# Side-chain changes in an antibody Fv modelled against a DUF4911 protein

A phenylalanine on a helix of the target, a bacterial DUF4911 domain-containing protein, lay where the heavy chain (HC) and light chain (LC) of the starting antibody Fv converged. Around it were other aromatic rings, small residues and several glutamates. All structures and effects on binding were computed, and none was measured.

Target sequence: MQLFHFIIRVPKEHSSFIYFQMEACEGLGFYSTLEFIPGQSFRDIDIKGPIEFKEETLDLLNGLKKSTKLEFLKDEVIIDS

Starting design: VH: QVQLVQSGAEVKKPGSSVKVSCKASGGTFSDSIVSWVRQAPGQGLEWMGWIFPTLDLTNYAQKFQGRVIITADESSNTAYMELNSLKSEDTAVYYCAKWILEEIYIGGVKRYRITTIWGQGTMVTVSS VL: DIVLTQTPLSLPVSLGDQASISCRSSQSFLDGKGSSSAHWYLQKPGQSPKLLIYKVSNRLSGVPDRFSGSGSGTDFTLKISRVEAEDLGVYFCSQLSLYLRITFGAGTKLELK

Folding the sequences together gives this model.
């Protein structure tokens, strides 16, 4: 099974907005916040889902760039064995 | 305990505007979405729009686009909904609802779920 | 936008009856490519709506286990195994679409015969 895999970086005060979007779109994939140091100004968010939802997830995330500084740190396809 | 307290009932004439307030106590609107929903007498719930105050970002239902303005003042923990060009069919109870990301653990893994807290409602009557 | 159709619109019951309320979505999530979730609210007379069930079947804290939700795709059901007086009111289903747009069903009034 192929999975899309994104890691995105957003300002810490905007991470909850990403979580709201991902929670509302549960079928797109899973997300988790990567480790951070207290006081860190950003959050890195790991997002994985079925490859057939890659385009919809990408469209959502690119749309959110209009509202927050969102940077892709990783954009890959992985194999879920 | 977070509570949402809305401004009092209003009686308005057609063509005028109304601005309803929603104040959070015991918490903030940081990291929250504030949604506005109305209910005409004897009718169902109708979503009007929301604001995410941290980004000053709004999303409006198509029916209200151009007539509704949703704002928030984080310093006072108050959100506002302004509805313009009122008509008799705008007679309704107007609710604010705060969306909260609640931390939960499933099998030792941290997840979030969206929960809601509702204000008491504000009756707006539009009549000649 | 999604349209949610609830049936029935009125559900007269006797206390102790089983009740079943249906909610049908006009479209599946991403045209059937993903999971759809429906939420259920109860609005008791004179009160604000309260979220009862999150994501199809997950009861919120304090919600009795006589409430159960089920469904997938475009079809969702709320069941009450034995109706009690405090269960009376209007039940709304709801869905969130992309960019957090919200839709409510028209409501089902659970009332005494």
């Amino acid at each position: 099974m192929q999975l899309f895999h994104f890691i995105i970086r957003v300002p810490k005060e905007h991470s909850s907005f990403i979580y709201f979007q991902m929670e509302a779109c549960e079928g797109l994939g899973f997300y988790s916040t990567l480790e951070f140091i207290p006081g860190q100004s950003f959050r890195d968010i790991d997002i994985k889902g079925p490859i057939e939802f890659k385009e919809e997830t990408l469209d959502l995330l690119n749309g959110l760039k209009k509202s927050t500084k969102l940077e892709f740190l990783k954009d890959e396809v992985i194999i879920d064995s | 305990q977070v509570q949402l307290v809305q401004s009092g009932a209003e009686v308005k004439k057609p063509g005028s505007s109304v601005k309803v307030s929603c104040k959070a106590s015991g918490g903030t609107f940081s990291d929250s979405i504030v949604s506005w929903v109305r209910q005409a007498p004897g009718q169902g719930l109708e979503w009007m729009g929301w604001i995410f105050p941290t980004l000053d970002l709004t999303n409006y239902a198509q029916k209200f686009q151009g007539r509704v303005i949703i704002t928030a003042d984080e310093s006072s923990n108050t959100a506002y909904m302004e509805l313009n060009s009122l008509k008799s069919e705008d007679t309704a109870v107007y609710y604010c609802a705060k969306w909260i990301l609640e931390e939960i653990y499933i099998g030792g893994v941290k997840r979030y779920r969206i929960t809601t807290i509702w204000g008491q409602g504000t009756m707006v009557t539009v009549s000649s | 936008d999604i349209v949610l159709t609830q049936t029935p619109l009125s559900l007269p019951v006797s206390l102790g009856d089983q009740a079943s309320i249906s909610c049908r979505s006009s479209q599946s999530f991403l045209d059937g490519k993903g999971s759809s979730s429906a939420h259920w609210y109860l609005q008791k007379p004179g009160q604000s709506p309260k979220l009862l069930i999150y994501k199809v079947s997950n009861r919120l804290s304090g919600v009795p286990d006589r409430f159960s939700g089920s469904g997938s795709g475009t079809d969702f059901t709320l069941k009450i195994s034995r109706v009690e007086a405090e269960d009376l009111g209007v039940y709304f289903c709801s869905q969130l679409s992309l960019y957090l747009r919200i839709t409510f069903g028209a409501g089902t009034k659970l009332e005494l015969k």

Residues were numbered sequentially along each chain. Each mutant was compared with the baseline, the best design at that point.

## HC D31Q

HC D31, in CDR-H1, only grazed target E13, S16 and F20. Changing it to glutamine probably improved binding, according to the prediction. Q31 packed against E13 and hydrogen-bonded to S16 through its own backbone. Removing a negative charge near a glutamate may have eased repulsion. This mutant became the baseline.

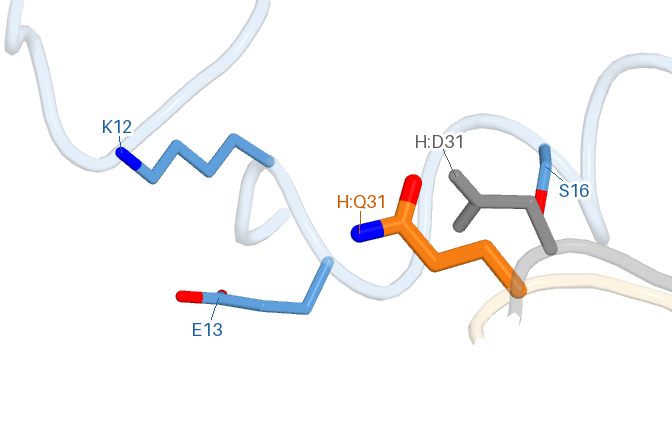
HC D31Q beside target K12, E13 and S16, with the old side chain gray, the new one orange and target residues blue. Here and below, any dashes link polar atoms that lie close in one sampled model; the discussion ignores those that don't recur across predictions.

## LC Y99N

LC Y99, in CDR-L3, rested against target L60. Given Y99N, the mutant was expected to equal the baseline in binding. N99 gave up L60 and only brushed target Q21, suggesting that the tyrosine's contact contributed little. The change was not kept.

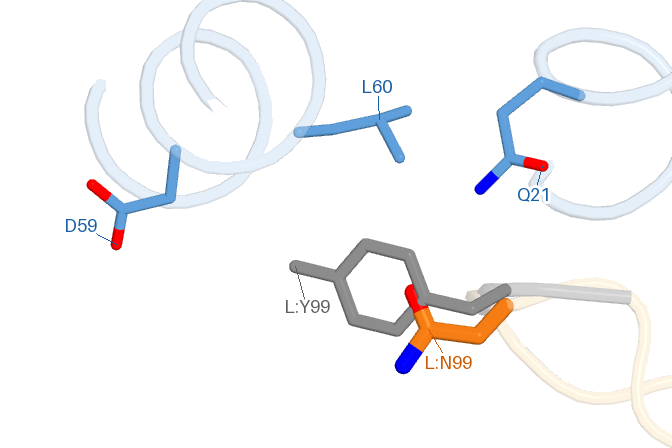
LC Y99N with target Q21, D59 and L60.

## HC L55V

HC L55, in CDR-H2, lay against target H14, F17 and S67. The predicted outcome of L55V was a loss of binding. Of those partners, V55 kept only H14, and HC I33 also lost F17. Valine was probably too short to span this patch, and leucine stayed.

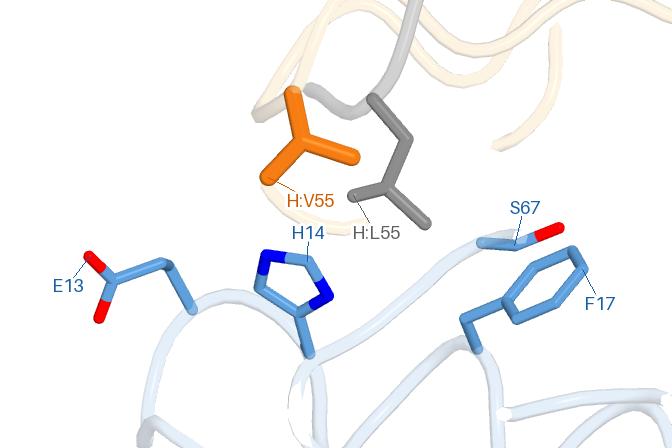
HC L55V with target E13, H14, F17 and S67.

## LC G34M

LC G34, in CDR-L1, scarcely reached target F53. Grafting G34M onto the baseline left its modelled grip unchanged. M34 packed against target G27, L28 and F53, but the cost of ordering a flexible side chain may have offset the added contact. Glycine was retained.

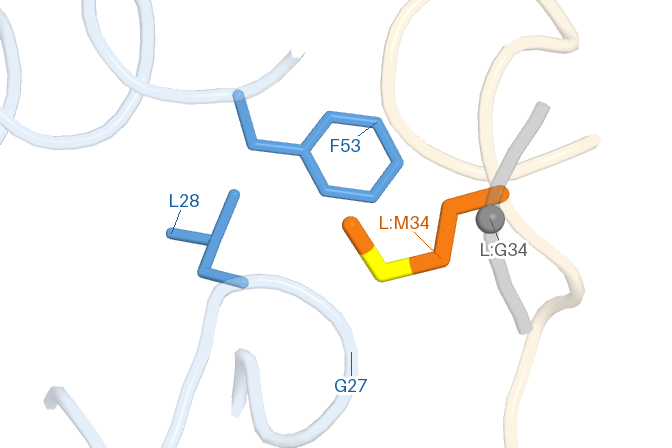
LC G34M with target G27, L28 and F53.

## LC L96Y

LC L96, in CDR-L3, contacted target A24. The computed outcome of L96Y for target engagement was an improvement. Y96 still met A24, while new packing appeared between HC F52 and target F20, HC I114 and target A24, and LC L98 and target L60. The larger ring may have settled the surrounding loops against the target. The change was carried forward.

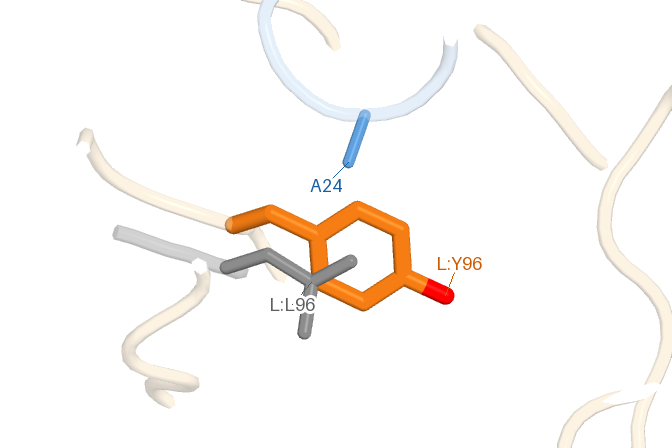
LC L96Y with target A24.

## LC K33Y

LC K33, in CDR-L1, leaned on target F53. After K33Y, predicted affinity was on a par with the baseline. Y33 made no stable target contact and LC L30 lost target E56, but LC F29 picked up F53, perhaps compensating. The baseline kept its lysine.

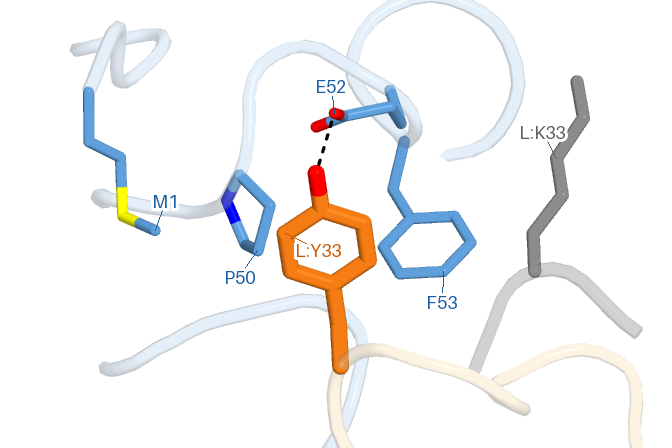
LC K33Y with target M1, P50, E52 and F53, the old binder overlaid on the new pose.

## LC Y96T

LC Y96 sat against target A24 in the baseline. Changing it to threonine probably impaired binding in the model. T96 still touched A24, but HC F52 lost target F20, HC I114 lost A24, and LC L100 lost target F17. Leucine, tyrosine and threonine all reached A24, so tyrosine's advantage seemed to lie in supporting other residues. Y96 stayed.

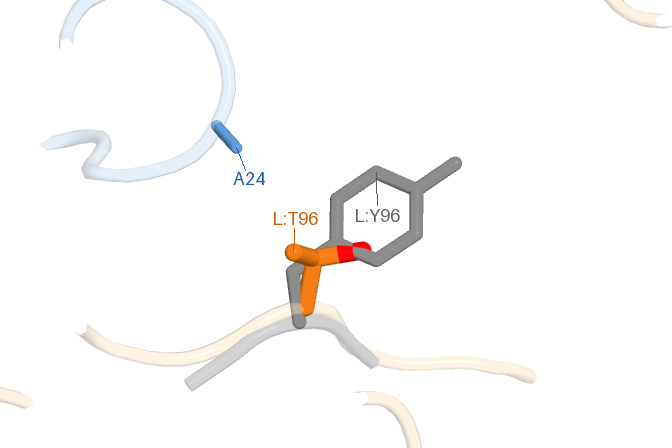
LC Y96T with target A24.

## LC K33I

LC K33, still in contact with target F53, was next changed to isoleucine. Given K33I, the mutant was expected to match the baseline in binding. I33 only skimmed target E56 and was not adopted. Together with K33Y, this suggested that the position contributed little.

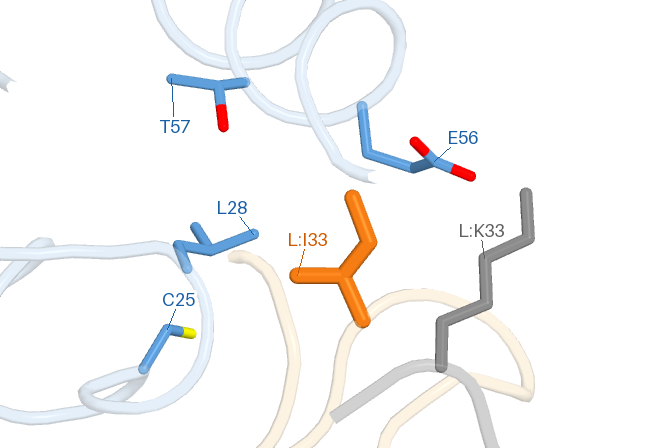
LC K33I with target C25, L28, E56 and T57, the old binder overlaid on the new pose.

## HC Y112R

HC Y112, in CDR-H3, packed against target Y19 and Y31. The predicted outcome of Y112R was a gain in binding. R112 kept both contacts and added a hydrogen bond to T33 on a target strand, although LC Y54 lost its hydrogen bond to target E23. Arginine can lie along aromatic rings while donating hydrogen bonds, and its charge may also have suited this acidic neighbourhood. The mutant became the baseline.

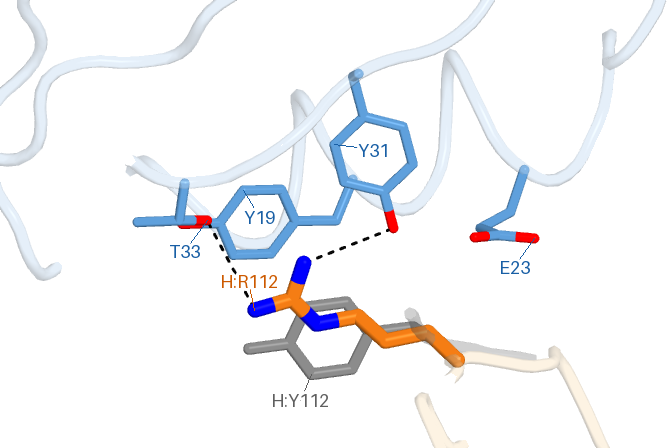
HC Y112R with target Y19, E23, Y31 and T33.

## HC L55R

HC L55 now touched target H14, F17, S67 and T68. Grafting L55R onto the baseline greatly loosened its predicted grip. R55 packed against target E13 and H14 and formed a salt bridge with E13, but left F17, S67 and T68. Among other shifts, HC I33 lost F17 and HC R112 lost its bond to target T33. New polar contacts apparently could not replace the nonpolar packing around F17. The change was discarded.

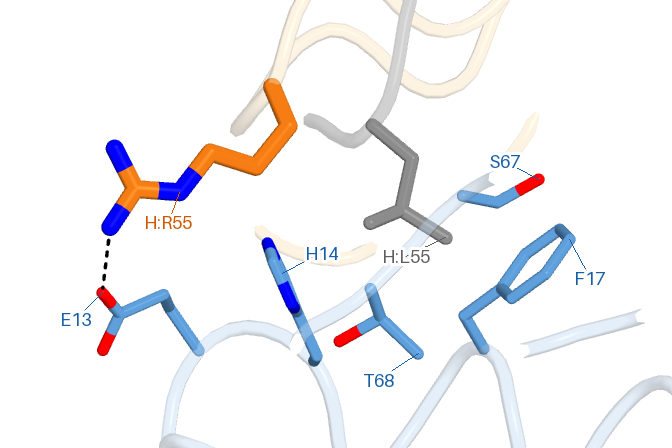
HC L55R with target E13, H14, F17, S67 and T68.

## LC S35L

LC S35, in CDR-L1, made only glancing contact with target G27. For modelled target engagement, the outcome of S35L was a loss. L35 packed against G27, while LC F29 lost that contact and packing around target A24 and L28 was rearranged. The larger side chain may have displaced better-placed neighbours. Serine remained.

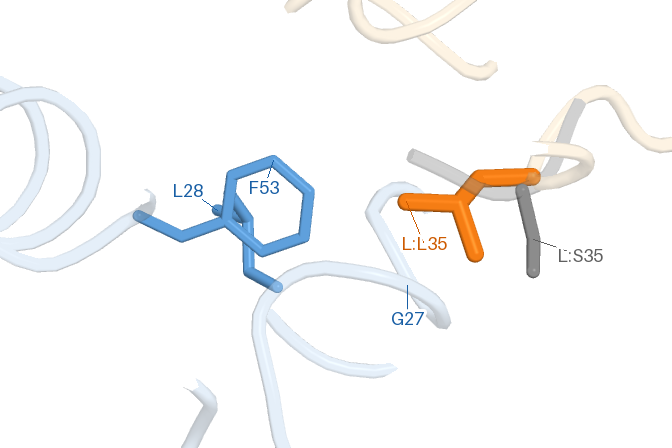
LC S35L with target G27, L28 and F53.

## HC R112D

HC R112 lay against target Y19 and Y31 and hydrogen-bonded to T33. After R112D, predicted affinity fell below the baseline. D112 packed against and hydrogen-bonded to Y31 but lost Y19 and T33. Aspartate probably lacked the reach, and its charge may have been unfavorable near target E23. Arginine was kept.

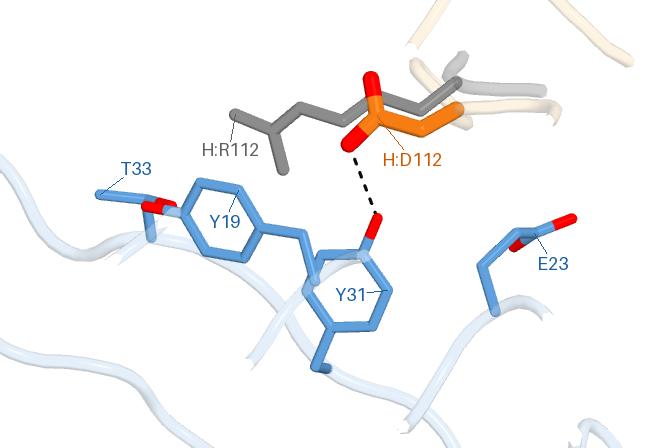
HC R112D with target Y19, E23, Y31 and T33.

## HC Q31D

HC Q31 contacted target E13, and its backbone hydrogen-bonded to target S16. Restoring the starting aspartate probably impaired binding, as modelled. D31 packed against and hydrogen-bonded to S16 but lost E13, consistent with repulsion between the two acids. Glutamine, now favored in two backgrounds, stayed.

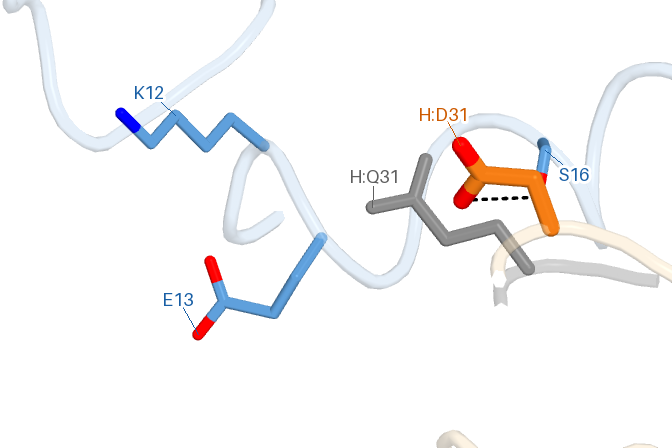
HC Q31D with target K12, E13 and S16.

## HC S32R

HC S32, in CDR-H1, lay at the fringe of target F20. Given S32R, the mutant was expected to fall short of the baseline in binding. R32 likewise only grazed F20. Elsewhere, LC L98 lost its backbone hydrogen bond to target Q21 and LC L100 gained target A24. The local contacts did not explain the result, and the change was dropped.

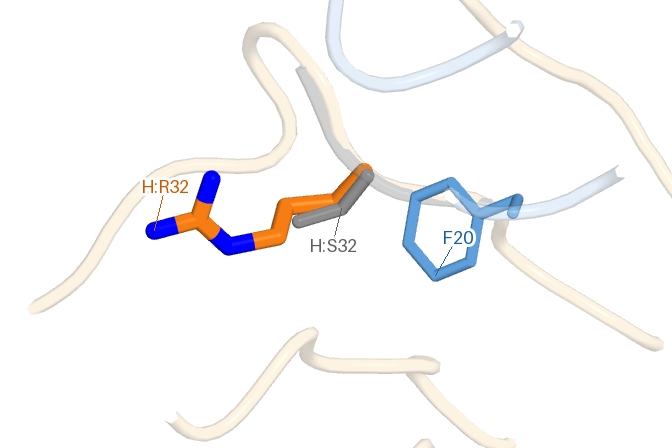
HC S32R with target F20.

## LC S35T

LC S35, in marginal contact with target G27, was changed to threonine. The computed outcome was a loss of binding. T35 had no persistent target contact, and the contacts offered no clear explanation. Since leucine had also fared worse, the loop may have had little room for anything larger than serine, which was retained.

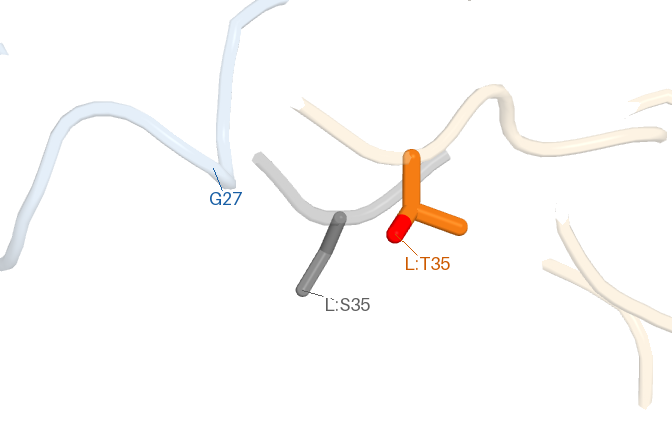
LC S35T with target G27.

## HC L101P

HC L101, in CDR-H3, rested on target Y19 and F20. Grafting L101P onto the baseline sharply weakened its modelled grip. P101 kept F20 but lost Y19, while HC I33 lost target F17 and HC I114 lost target A24, despite some new LC contacts. Proline has less reach and restricts the backbone, so it may have both removed packing and distorted the loop. Leucine stayed.

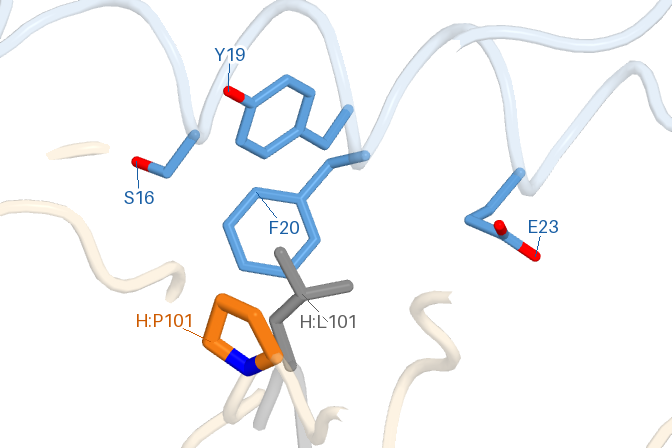
HC L101P with target S16, Y19, F20 and E23.

## HC D31Q, HC Y112R and LC L96Y together

The best design overall carried these three changes. It was predicted to bind far better than the starting design, and its interface was modelled with confidence.

Final design: VH: QVQLVQSGAEVKKPGSSVKVSCKASGGTFSQSIVSWVRQAPGQGLEWMGWIFPTLDLTNYAQKFQGRVIITADESSNTAYMELNSLKSEDTAVYYCAKWILEEIYIGGVKRRRITTIWGQGTMVTVSS VL: DIVLTQTPLSLPVSLGDQASISCRSSQSFLDGKGSSSAHWYLQKPGQSPKLLIYKVSNRLSGVPDRFSGSGSGTDFTLKISRVEAEDLGVYFCSQYSLYLRITFGAGTKLELK

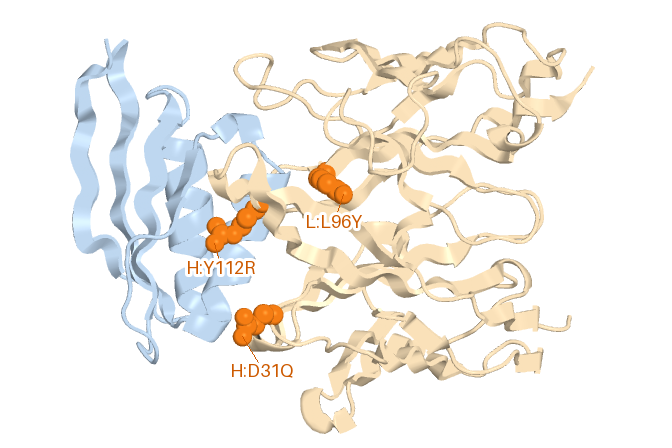
The whole final complex, with the target pale blue, the binder pale orange and side chains that differ from the start as orange spheres.

The predictions favored nonpolar cover for target F17, Y19 and F20. HC I33, W50, F52, L55, L57, W99, L101 and I114 supplied much of it, although only L55 and L101 were varied. Leucine was preferred at both, over valine or arginine at HC 55 and over proline at HC 101.

Around that core, the predictions favored neutral glutamine at HC 31 beside target E13, a long, positive hydrogen-bond donor at HC 112 against target Y19, Y31 and T33, and a large aromatic side chain at LC 96 over target A24. LC K55 formed salt bridges with target E23 and E26, but its contribution was not tested.

The models argued against aspartate at HC 31 or 112, arginine at HC 32, and enlarging LC S35. The changes tried at LC 33, 34 and 99 made little predicted difference. An added contact was therefore no guarantee of a predicted gain, and the largest losses came with disrupted packing on the target's aromatic helix.